The target is a PTS EIIA type-2 domain-containing protein.

Target sequence: MGVKNETEFSIADVITEELIYLEMKAKTKEEVVRELSELLEKNGSITNVDEFLKDVFQREKEGMTGIGNGLAIPHGKSKSVLKTCLAVGKVSTPIKWETLDDQPVQVIILFAVKDTDANTVHIKLLQKVAMLLAEETFIDNLIHATTKTEFMALLAKEPSE

Starting nanobody, numbered sequentially: DVQLVESGGGSVQAGGSLRLSCAASGRTSITRGLAWFRQAPGKEREFVVAISRNGRTTSYADSVKGRFTISVDNAKDTVYLQMNSLKPEDTAVYYCAAGLFGIIVGDEYEYWGLGTQVTVSS

All structures and outcomes here are computed predictions, not measurements.

The starting binder has no reliable pose, so its CDR3 residues I103, I104 and E108 have no assignable contacts. Is the I103A/I104P/E108D variant predicted to bind more strongly?

Result: Yes, far more strongly, and it becomes the running best. A103 and P104 meet target G63 and E62, while D108 forms a salt bridge with target R59 and hydrogen bonds with H75 and H122. The shorter acid may suit this polar patch, though no change is isolated.

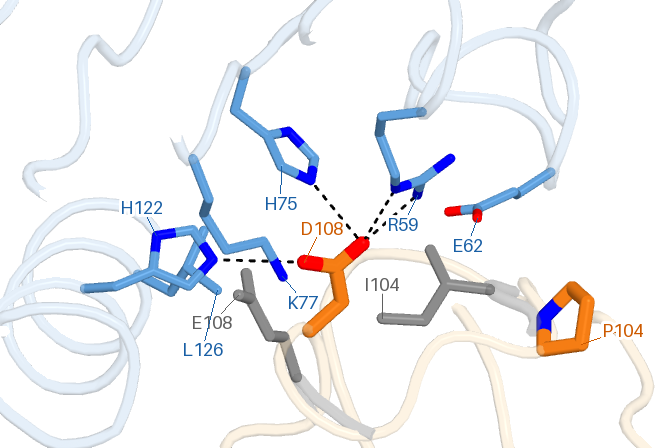
E108D and I104P near target R59, E62 and H75, with the old binder laid onto the new pose (old side chains gray, new orange, target blue). Dashes in these pictures mark polar contacts in a single prediction; the discussion ignores those that don't recur across predictions.

Binder L100 rests against target V129, A130 and L133, and Y109 grazes target I123. Does predicted binding survive L100F/Y109D intact?

Result: No, it weakens greatly, leaving no dependable pose from which to read a cause.

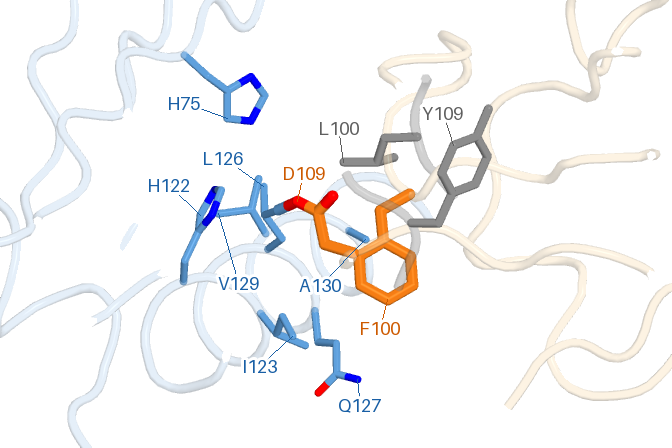
L100F and Y109D near target I123, V129 and A130.

In CDR1, R27 brushes target M131 and A134; binder A103 touches target G63. Does predicted binding get worse or better with R27I/A103N?

Result: Worse, most likely. I27 has no steady partner, while N103 keeps its contact and hydrogen-bonds to target M64's backbone. The pose shifts and binder I30 trades target A130 and A134 for L133, perhaps outweighing the new bond.

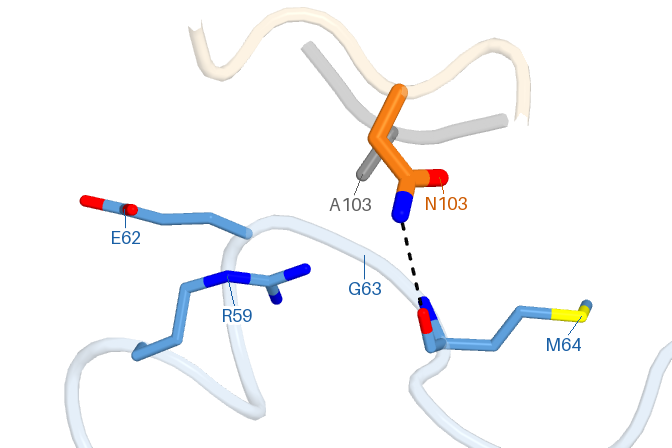
A103N near target G63 and M64.

In CDR2, N54 hydrogen-bonds to the backbone of target L100; the binder's own L100 contacts target V129, A130 and L133. Is N54D/L100F predicted to be affinity-enhancing, affinity-reducing or affinity-neutral?

Result: Strongly affinity-reducing, with no reliable pose. Both variants containing L100F lose the pose, which casts suspicion on it without isolating it.

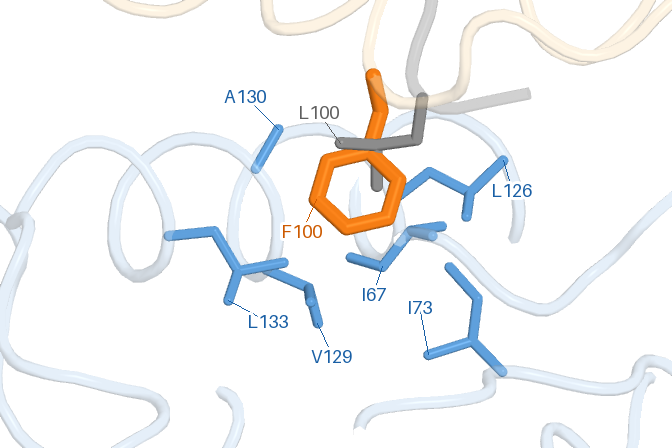
L100F near target V129, A130 and L133.

In CDR3, G102 has no steady contact, while E110 lies against target L126 and Q127, with a backbone hydrogen bond to the latter. How does G102I/E110L affect affinity?

Result: Predicted affinity increases greatly, making this the running best. I102 reaches target L100, and L110 adds target I123 to the existing contacts. Both plausibly bury more nonpolar surface than glycine and glutamate can.

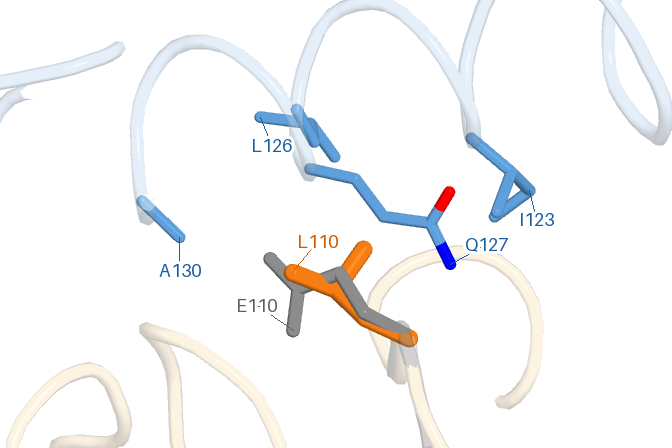
E110L near target I123, L126 and Q127.

In CDR3, F101 nestles among target T65, I67, I73, H75 and L126, D107 pairs with target K77, and L110 covers target I123, L126 and Q127. Is F101L/D107N/L110F predicted to bind more strongly?

Result: No, more weakly. L101 loses target H75 and L126, N107 exchanges the salt bridge for a hydrogen bond to target N119, and F110 gains target A130 but loses I123 and the backbone bond. A less filled pocket and the missing charge may both matter.

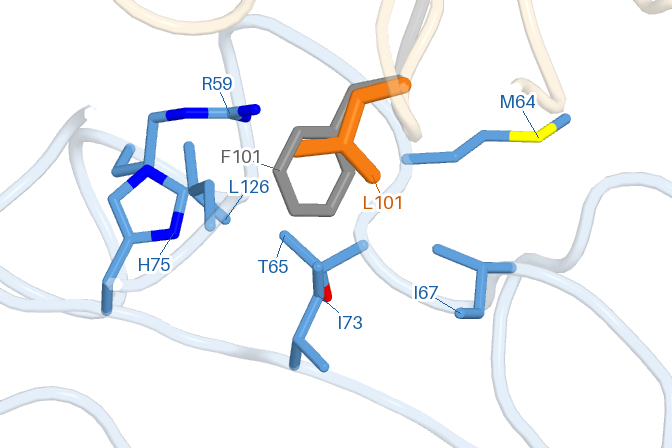
F101L near target I73, H75 and L126.

Binder A103 touches target G63, and D108 engages target R59 and H75. Does predicted binding survive A103I/D108E, which restores two starting residues?

Result: No, it weakens sharply. I103 only grazes target R59, while E108 keeps both polar interactions. Extra bulk at either position may spoil the fit, but the contacts hardly explain so large a loss.

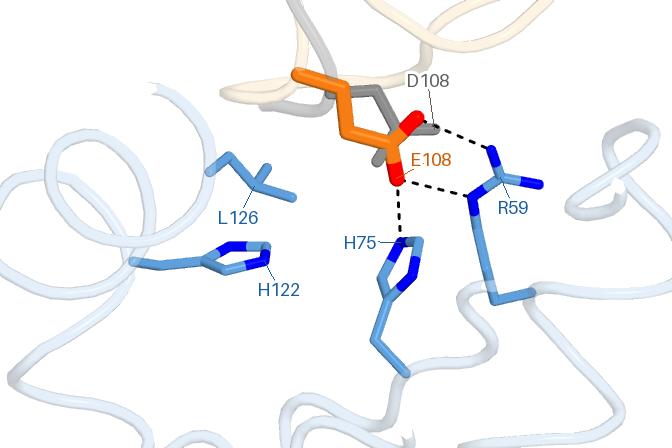
D108E near target R59 and H75.

In CDR1, I30 touches target A130, M131 and A134; binder L100 touches target I67, A130 and L133. Does predicted binding get worse or better with I30W/L100Y?

Result: Much worse, most likely. W30 contacts target A130 and L133, and Y100 adds packing and hydrogen bonds to the backbone of target L126 and A130. Yet binder A103 leaves target G63 and L110 loses its backbone bond, suggesting that the rings displace CDR3.

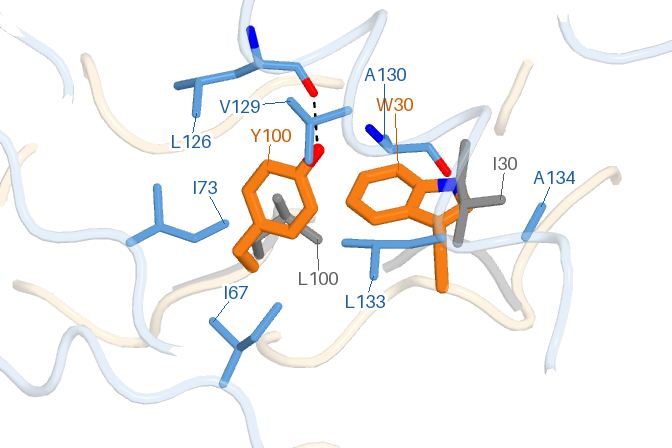
L100Y and I30W near target L126, A130 and L133.

Binder F101 fills the pocket around target I67 and I73, and D108 pairs with target R59. Is F101I/D108N expected to enhance affinity, reduce it or be neutral?

Result: Strongly affinity-reducing, as modelled. I101 gains target M64 but loses I67, H75 and L126. N108 hydrogen-bonds to target R59 and H75 without a salt bridge. Losing the ring, the charge or both is the likely cost.

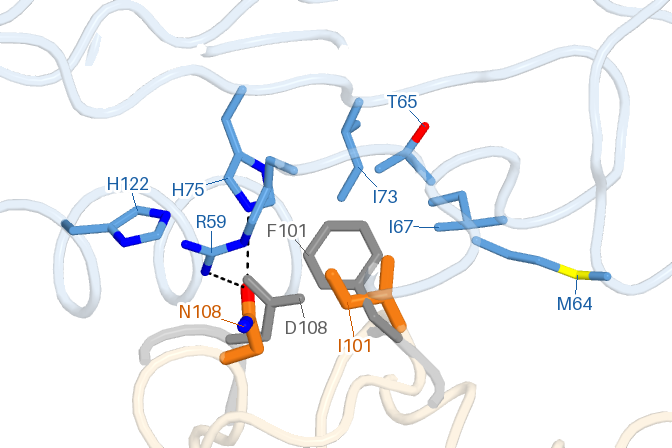
F101I and D108N near target R59, I73 and H75.

Binder I102 touches target L100, and L110 covers target I123, L126 and Q127. What does I102W/L110I do to affinity?

Result: Predicted affinity increases, and this becomes the running best. W102 spans target M64 and L100, although I110 loses target I123 and the backbone bond. Binder R32 and N54 now engage target L100, and R56 pairs with target D102. The broad indole may help seat neighbouring loops, but the changes share the credit.

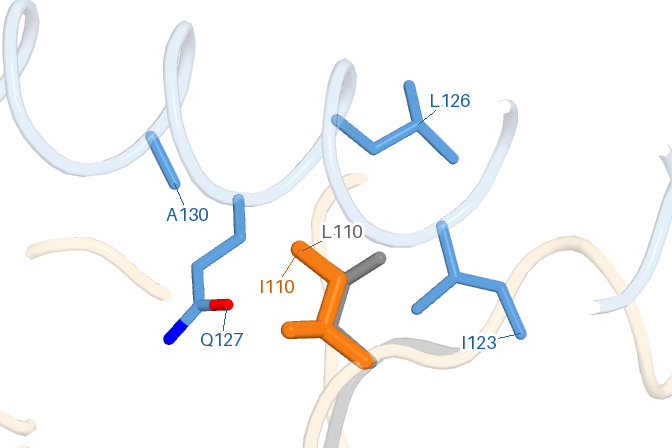
L110I near target I123, L126 and Q127.

Binder N54 bonds to target L100's backbone, while R56 and D108 pair with target D102 and R59. Is N54V/R56S/D108G predicted to bind more strongly?

Result: No, far more weakly. V54 and S56 lack steady contacts, and G108 merely brushes target L126. Binder D107 takes over target R59 and H75, apparently too little to replace the lost polar network.

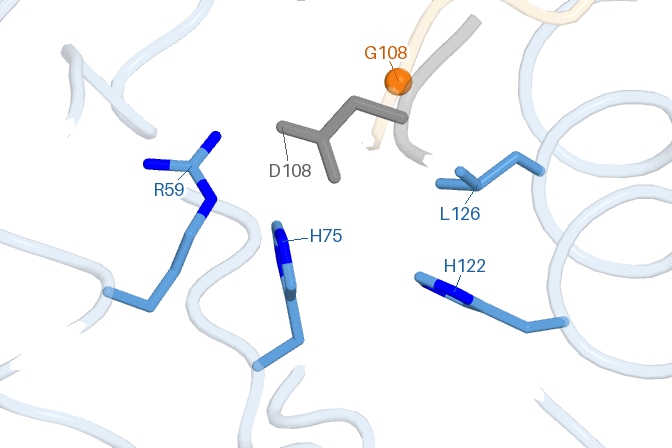
D108G near target R59 and H75.

In CDR1, R32 bonds to target I67's backbone and touches target L100; binder F101 occupies its pocket. Does predicted binding survive R32T/F101S intact?

Result: No, it weakens greatly. T32 touches both partners without the hydrogen bond, and S101 bonds to target R59. Serine probably leaves the largely nonpolar pocket unfilled.

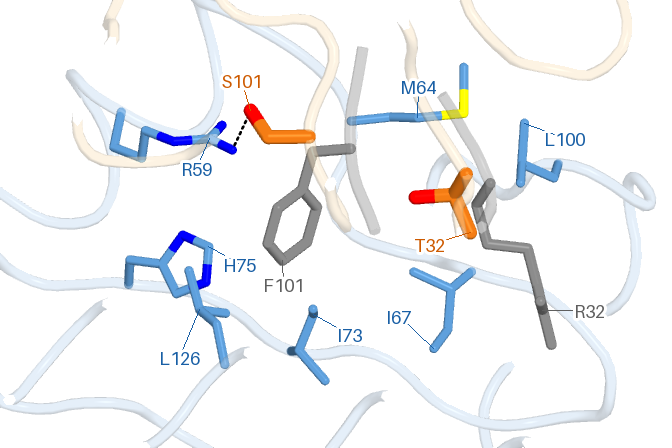
F101S and R32T near target R59, I67 and L100.

Beside the pocket-bound F101, binder W102 covers target M64 and L100; I110 meets target L126 and Q127. Does predicted binding get worse or better with F101G/W102M/I110S?

Result: Much worse, most likely. G101 holds no steady contact, M102 keeps only target L100, and S110 just skims the target helix. Together they presumably bury much less nonpolar surface.

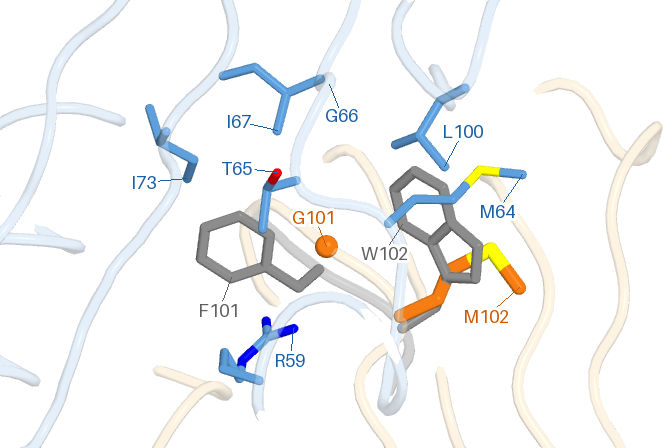
F101G and W102M near target M64, I73 and L100.

Binder L100 contacts target I67, A130 and L133, and Y109 grazes target I123. Is L100G/Y109I predicted to be affinity-enhancing, affinity-reducing or affinity-neutral?

Result: Strongly affinity-reducing, with no trustworthy pose. Glycine may remove a hydrophobic anchor, though both variants replacing Y109 lose the pose, so that residue may matter too.

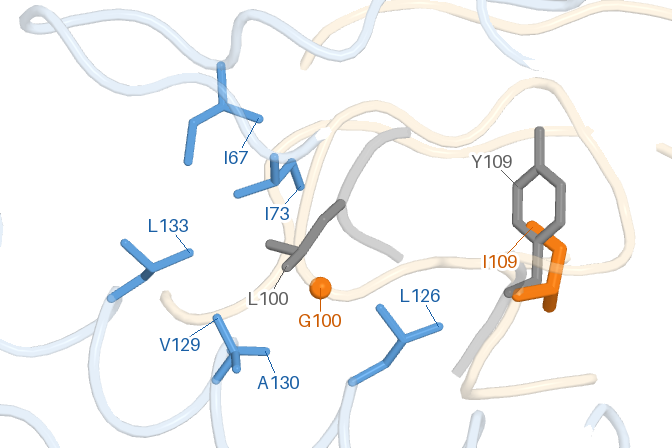
L100G and Y109I near target I67, A130 and L133.

Binder R56 pairs with target D102, while D107 pairs with target K77 and touches A118. How does R56T/D107I affect affinity?

Result: Predicted affinity decreases greatly. T56 has no steady partner, I107 leans on target R59, and binder N54 loses its hydrogen bond. Removing the charge pairs is the likely cause.

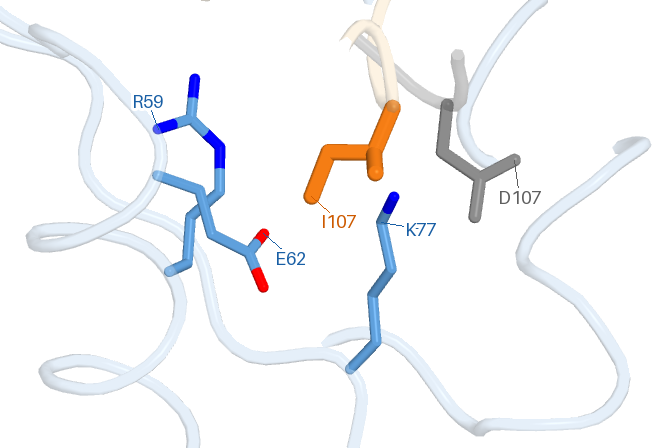
D107I near target R59 and K77, with the old binder laid onto the new pose.

Binder R27 touches target E161, and F101 contacts target T65, I67, I73, H75 and L126. Is R27I/F101Y predicted to bind more strongly?

Result: No, more weakly. I27 loses contact, and Y101 hydrogen-bonds to target H75 and the I73 backbone but leaves I67. Burying a hydroxyl may cost more than these bonds repay, or R27I may be responsible.

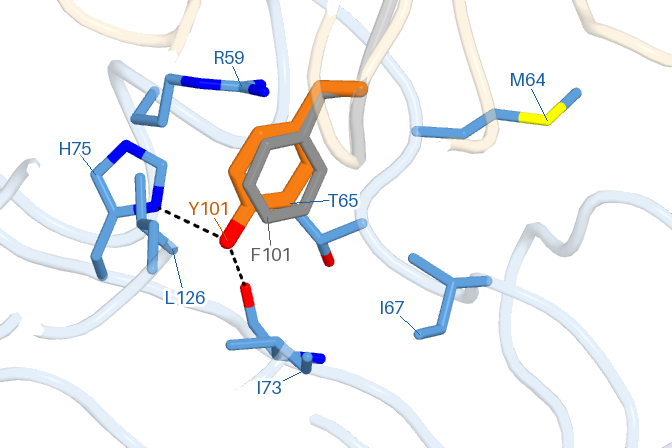
F101Y near target I67, I73 and H75.

The overall best carries G102W/I103A/I104P/E108D/E110I. It has a confidently modelled interface and is predicted to bind far better than the start.

Final sequence: DVQLVESGGGSVQAGGSLRLSCAASGRTSITRGLAWFRQAPGKEREFVVAISRNGRTTSYADSVKGRFTISVDNAKDTVYLQMNSLKPEDTAVYYCAAGLFWAPVGDDYIYWGLGTQVTVSS

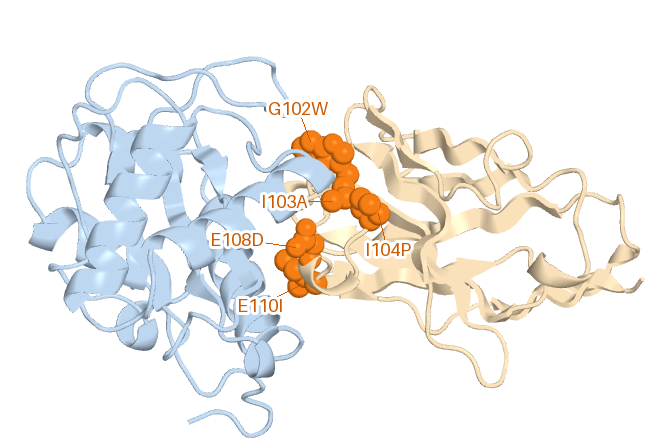
The final complex, with the target pale blue, the binder pale orange and side chains that differ from the start as orange spheres.

The predictions favor a hydrophobic CDR3 core: leucine at binder position 100 against target I67, A130 and L133, phenylalanine at 101 in the pocket around target I73, a large nonpolar residue at 102 over target M64 and L100, and an aliphatic one at 110 beside target L126. Around this core, they favor binder D107, D108 and R56 pairing with target K77, R59 and D102, binder R32 and N54 bonding to the target backbone, and binder I30, A103 and P104 staying in place.

Because changes always come in groups, these preferences are inferred. The predictions argue against shrinking the core, removing paired charges, placing rings at binder positions 30 and 100, or enlarging position 103, even when new hydrogen bonds appear.